A methionine on one strand of the target, a peptidyl-prolyl cis-trans isomerase, lies where the starting binder's N-terminal loop and first two helices converge. The binder is a 71-residue miniprotein. All structures here are modeled, so every effect on binding is a prediction, not a measurement.

Target sequence: MSTVKNGSSVKVHYRGTLNDGTEFDSSYERGETLDFQVGTGQMIPGFDSGVVGMTAGETKTITIEPEMGYGNVNPQAITEVAKTQFPDDFDFAIGATVHGQGPQGPIMAKILAENPDTIQLDFNHPLAGETLTFEVEMVEIS

Starting binder: QSNFGRPPENAVFVSQSDREAYAEVLRQYYRRIRNDPGLSPADRFRELDILRAMARQSGMAAELREIEREQ

The predicted pose of the binder on its target:
Amino acid sequence: MSTVKNGSSVKVHYRGTLNDGTEFDSSYERGETLDFQVGTGQMIPGFDSGVVGMTAGETKTITIEPEMGYGNVNPQAITEVAKTQFPDDFDFAIGATVHGQGPQGPIMAKILAENPDTIQLDFNHPLAGETLTFEVEMVEIS
Amino acid sequence: QSNFGRPPENAVFVSQSDREAYAEVLRQYYRRIRNDPGLSPADRFRELDILRAMARQSGMAAELREIEREQ
């Protein structure tokens, strides 16, 4: 049986989860494999190196620490925004994502706290500070 | 490189009940990720994971899948 090496072309299924069990992505839900050539920089390093040595039909768990993912939380990306910048009927639920438009394009942020006249928003990548766990199924090795 | 990690100066937030406006925000993000010549394939993969996670958390996963299918 072939094993994955640098240079192998592979087709995989995967499921990505966070430490709290939240699934953030799944190739199974999209109904198609993720196809790439190992060792060519097509995938993030932890995913790319993690599949080396796998055989077809094998399932493996690959863990990517924040430093190799989306980085640590940046405190400077957390700021207060006036409630007047939101529509009048806005629900400021803690943990909810807000969406909008800025001068440099679309914006997304998470509500961390509600104060009398402001909302504390976190503009970090939603996966900042998270360890990413991928369960990978090797479908095909070429 | 997305706009994540940098607070905007003059933002206009969309209503939570306006699914069409929300879908347009997702579409603009998707186009930026797909078309940004400065993103490596690995960075593009990571940015798409973020967008998919946000869409799922907001109940917009189906809309994002439609956007992705459009191209």

That methionine is target M108. Each round is compared with the reference, the best design so far.

## Round 1: positions 41 and 45

Binder helix 2 takes P to Y at position 41 and F to L at position 45. P41 rests on target Q42, and F45 on target L34 and M43. When both substitutions enter the reference, predicted binding is weakened. No reliable pose emerges, so contacts cannot explain the loss.

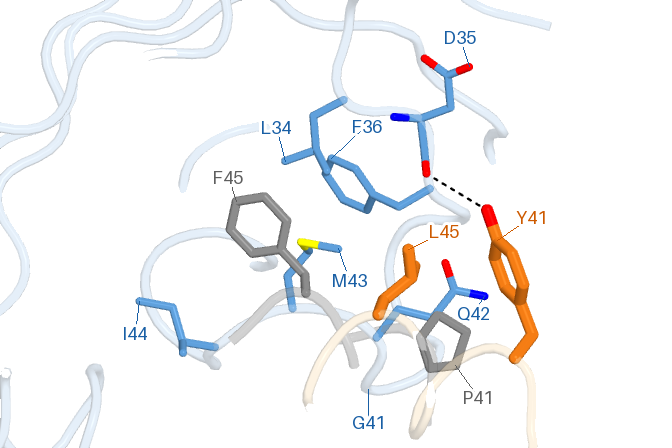
Substitutions at positions 41 and 45 near target L34, Q42 and M43, with old side chains gray, new ones orange and target residues blue. Only one of the repeated predictions is pictured each time, with dashes for its possible hydrogen bonds; the text goes by what most predictions agree on, which may be fewer bonds.

## Round 2: position 15

S to T at position 15 alters a loop residue lying against target P87. Seemingly, the variant's modeled affinity is lower than the reference's. Its placement is uncertain, leaving the cause open.

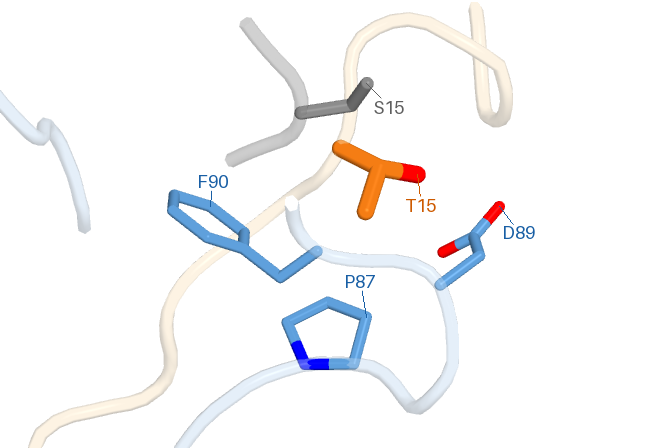
S to T at position 15, beside target P87, D89 and F90.

## Round 3: position 13

F to R at position 13 replaces a strand residue nestled among target Q85, F86, V98, I107 and L121. The variant is predicted to bind less avidly than the reference. There is no dependable pose, but this largely nonpolar pocket probably disfavors a charge.

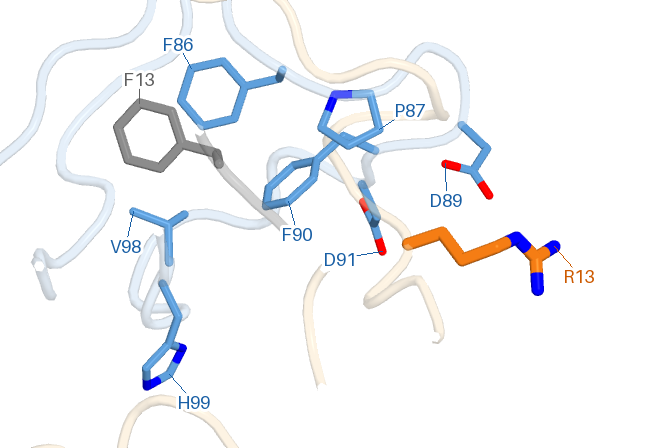
F to R at position 13, overlaid on the earlier pose near target F86, F90 and V98.

## Round 4: position 6

R to F at position 6 changes a loop residue that grazes target A77 and F123. With this substitution, computed binding is essentially unchanged. F6 only brushes target Q104 and F123, apparently finding little surface to cover. The starting design remains the reference.

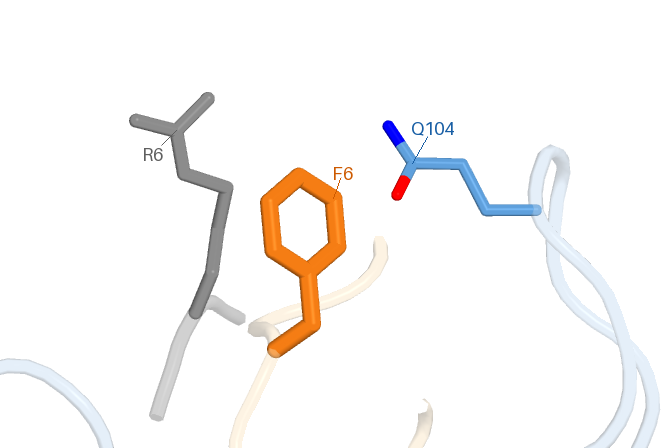
R to F at position 6, near target Q104.

## Round 5: positions 7, 29, 49 and 50

The substitutions are P to K at position 7, Y to H at 29, D to N at 49 and I to Y at 50. On the target, P7 touches T79 and F123, Y29 meets P106 and M108, D49 sits near the similarly charged D25, and I50 covers H125 and P126. Predicted affinity seems about the same, and none is kept.

N49 hydrogen-bonds to target D25 and Y50 to the target M108 backbone, while K7 loses target F123. Gains and losses may cancel.

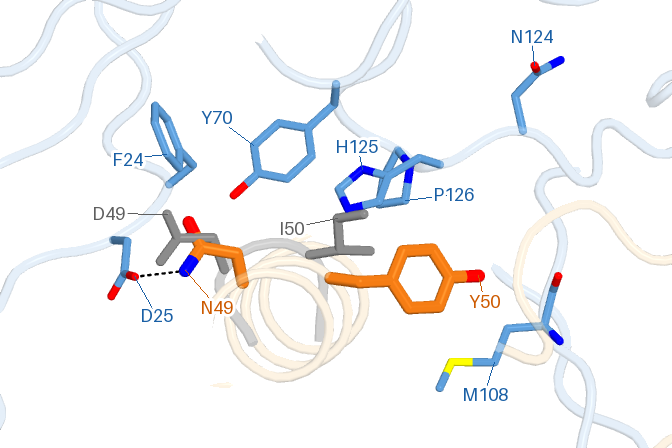
D to N at position 49 and I to Y at 50, with target D25, Y70 and M108.

## Round 6: position 22

Y to R at position 22 replaces a helix 1 residue that leans on target H99 and hydrogen-bonds to it. The variant is expected to bind more avidly and becomes the reference.

R22 still touches H99, without the hydrogen bond. Binder F13 gains a backbone hydrogen bond with target Q85 and contact with G100, and binder L26 reaches target M108. The benefit may therefore come from neighbors settling closer.

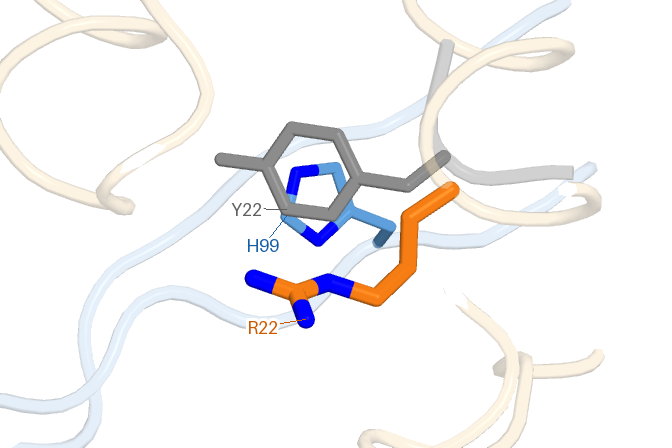
Y to R at position 22, beside target H99.

## Round 7: positions 6, 12, 28 and 45

This round combines R to H at position 6, V to I at 12, Q to A at 28 and F to L at 45. R6 skims target T79, Q28 and the V12 backbone hydrogen-bond to target Q101, and F45 contacts target L34 and M43. When these enter the reference, modeled binding is essentially unchanged, and they are set aside.

H6 stays peripheral, I12 keeps its backbone bond, A28 loses the side-chain bond, and L45 merely grazes target Q42. The contacts do not explain why these losses are tolerated.

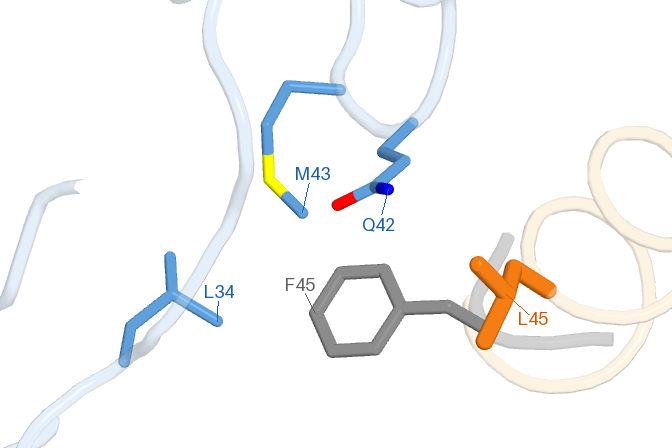
F to L at position 45, with target L34, Q42 and M43.

## Round 8: position 54

M to W at position 54 enlarges a helix 2 residue resting on target M108 and P126. Seemingly, the variant's computed affinity is far higher, and it becomes the reference.

W54 retains both partners and extends to target T97, A109 and K110. The broad, rigid indole probably covers strand surface that methionine leaves open.

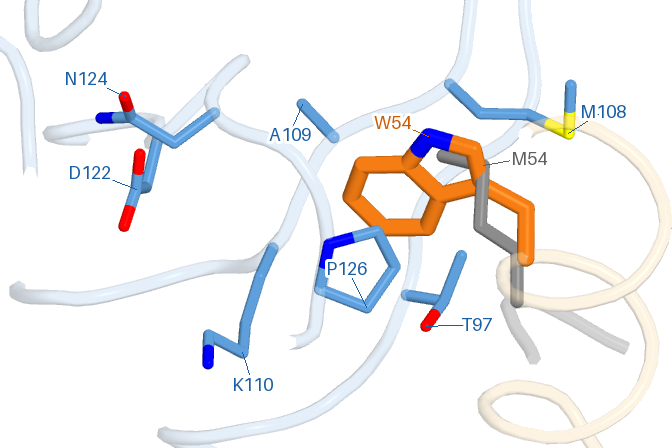
M to W at position 54, among target T97, M108, A109, K110 and P126.

## Round 9: positions 13 and 22

F to W at position 13 accompanies R to F at position 22. F13 occupies the pocket around target F86, V98 and L121, and R22 touches target H99. The variant is predicted to bind far less avidly than the reference.

Both new rings find contacts, but binder positions 9, 11 and 13 lose their backbone hydrogen bonds to target Q85. Added bulk may displace the binder strand, though neither substitution is tested alone.

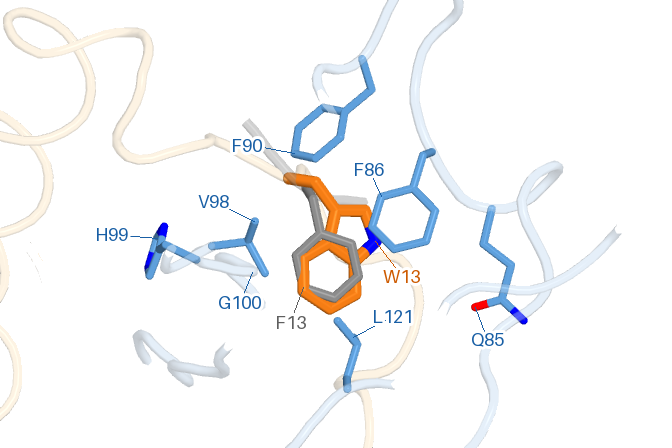
F to W at position 13, among target Q85, F86, V98 and L121.

## Round 10: positions 9 and 12

E to L at position 9 joins V to I at position 12. The old residues bond through their backbones to target Q85 and Q101, respectively. Introducing the pair leaves predicted binding essentially unchanged, and the reference stands. L9 only skims Q85, while I12 preserves its bond, which needs no particular side-chain atom.

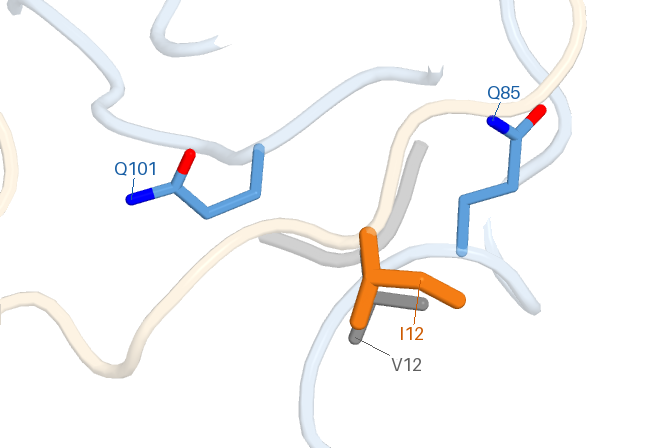
V to I at position 12, near target Q85 and Q101.

## Round 11: position 25

V to T at position 25 alters a helix 1 residue set against target H99 and P106. Modeled affinity appears lower than the reference's. T25 keeps both partners, but binder R32 loses P106. Exchanging a methyl for a hydroxyl probably puts polarity where nonpolar contact serves better.

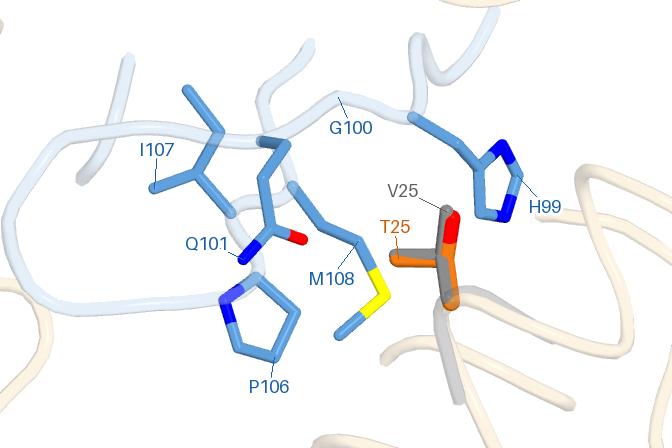
V to T at position 25, with target H99 and P106.

## Round 12: positions 12 and 49

V to S at position 12 comes with D to E at position 49. V12 pairs with the target Q101 backbone, and D49 now hydrogen-bonds to target Y70. The variant is expected to bind more avidly, and both substitutions join the reference.

S12 maintains the pairing. E49 hydrogen-bonds to target Y14 and lies against target D25 and Y70, while binder A42 gains a backbone bond with target Q42. Glutamate's reach may outweigh repulsion from D25, but serine could also contribute.

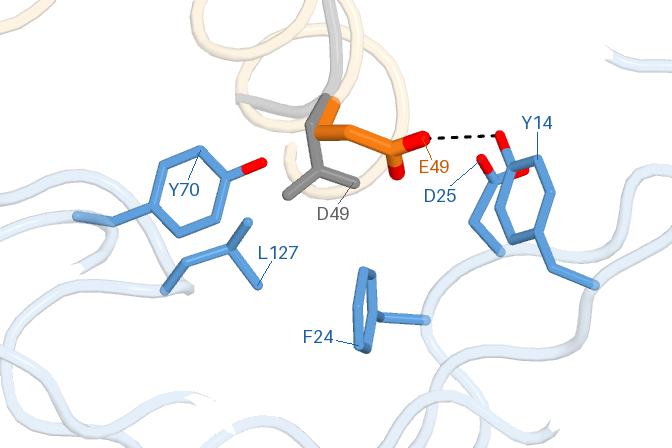
D to E at position 49 near target Y14, D25 and Y70, with the old binder overlaid on the new pose.

## Round 13: positions 46 and 50

Helix 2 takes R to I at position 46 and I to Y at position 50. R46 lies along target I44 and Y70 and hydrogen-bonds to the G69 backbone; I50 touches target Y70 and H125. When both enter the reference, computed binding is greatly weakened.

I46 only brushes target Q42, and Y50 retains just H125. Losing arginine's reach is a plausible cause, since Y50 is tolerated in round 5, although in different company.

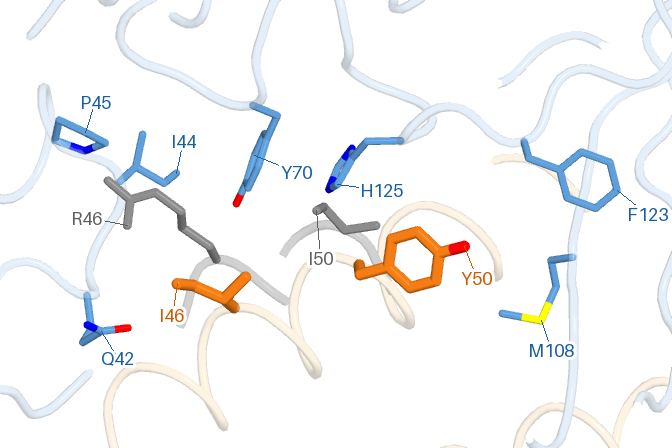
R to I at position 46 and I to Y at 50, with target I44, Y70 and H125.

## Round 14: positions 3, 11, 29 and 57

The substitutions are N to F at position 3, A to P at 11, Y to F at 29 and Q to E at 57. On the target, N3 grazes A77 and F123, A11 bonds through its backbone to Q85, Y29 covers P106 and M108, and Q57 hydrogen-bonds to T97 and touches P126. Seemingly, predicted affinity is higher, and all four carry forward.

E57 forms a salt bridge with target K110, and F29 adds target I107. F3 finds no lasting partner, and P11 makes only glancing contact. Charge pairing and nonpolar packing may explain the gain, but no substitution is isolated.

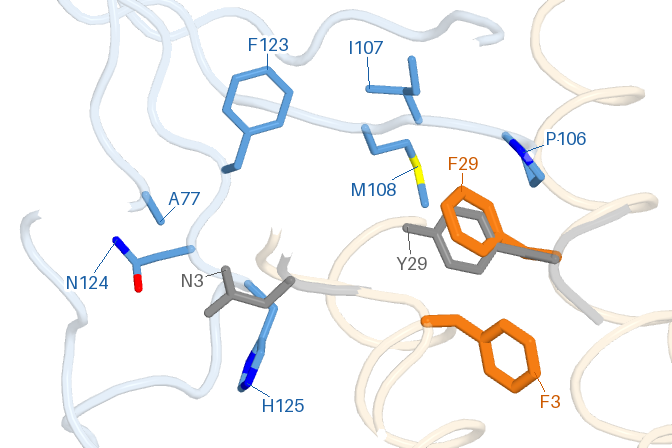
Y to F at position 29 and N to F at 3, with target P106, I107, M108 and F123.

## Round 15: positions 22, 31, 49 and 54

This round brings R to N at position 22, R to E at 31, E to R at 49 and W to M at 54. R22 touches target H99, R31 has no stable partner, E49 bonds to target Y14, and W54 covers the patch around target M108. The variant is predicted to bind less avidly than the reference.

N22 hydrogen-bonds to H99, E31 stays free, and R49 trades Y14 for a salt bridge with target D25, close to the positive target R30. M54 loses target T97 and A109, which round 8 suggests is costly.

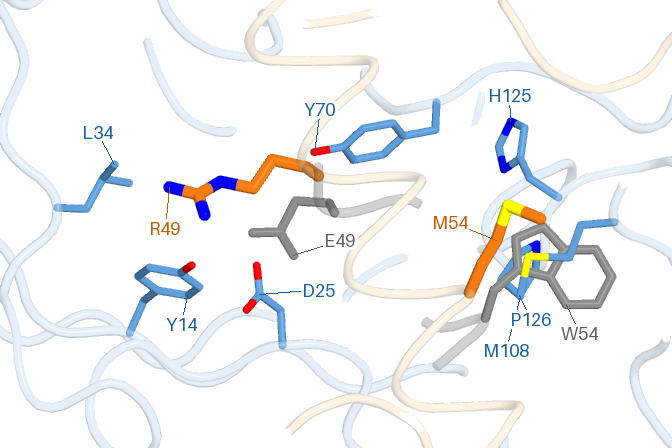
W to M at position 54 and E to R at 49, with target Y14, D25, M108 and P126.

## Round 16: position 45

F to L at position 45 now comes alone, with F45 contacting target Y14, L34, M43 and I44. When it enters the reference, modeled binding is weakened.

L45 holds no consistent contact, and binder P41 and A42 lose their interactions with target Q42. Leucine seems too small for this patch, although round 7 suggests the cost depends on the surrounding sequence.

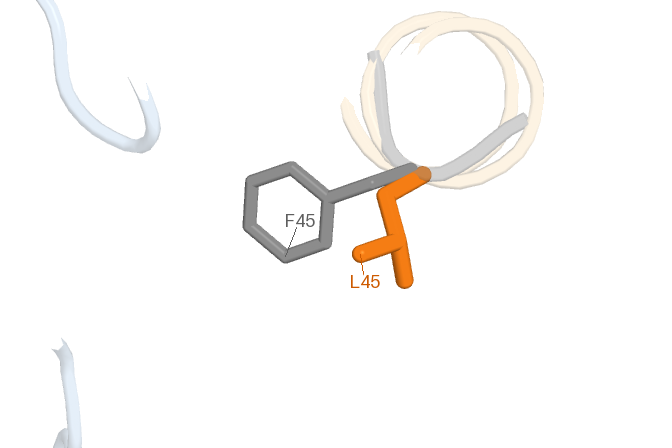
F to L at position 45, with the old binder overlaid on the new pose.

## Round 17: position 26

L to F at position 26 changes a helix 1 residue touching target M108. Computed affinity seems about the same, so the reference stands. F26 also reaches target H99, without evident benefit.

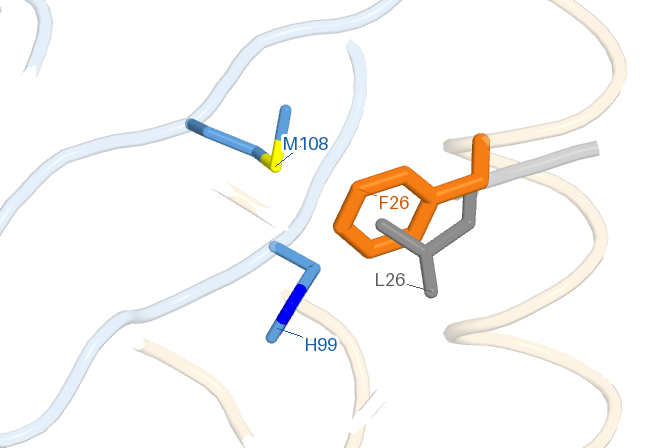
L to F at position 26, beside target H99 and M108.

## What the predictions favor

The best design comes from round 14 and is predicted to bind far better than the start. It carries F3, P11, S12, R22, F29, E49, W54 and E57.

Final binder: QSFFGRPPENPSFVSQSDREARAEVLRQFYRRIRNDPGLSPADRFRELEILRAWARESGMAAELREIEREQ

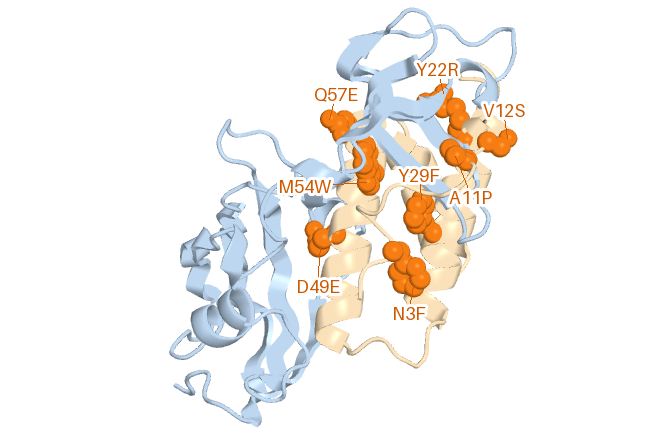
The final complex, with the target pale blue, the binder pale orange and side chains that differ from the start as orange spheres.

The predictions most clearly favor tryptophan at binder position 54, across target M108 and its neighbors, and arginine at 22, beside target H99. They also favor phenylalanine at 13 and 45 in largely nonpolar sites, valine at 25, and a binder strand whose backbone pairs with target Q85, H99 and Q101. Support for long, polar R46 and E49 near target Y70, nonpolar F29, and acidic E57 opposite target K110 comes only from combined substitutions.

The models disfavor arginine at binder position 13, threonine at 15 or 25 and, in the final setting, leucine at 45. The largest predicted losses come from pairing W13 with F22, or I46 with Y50, and both pairs give up hydrogen bonds to the target's backbone.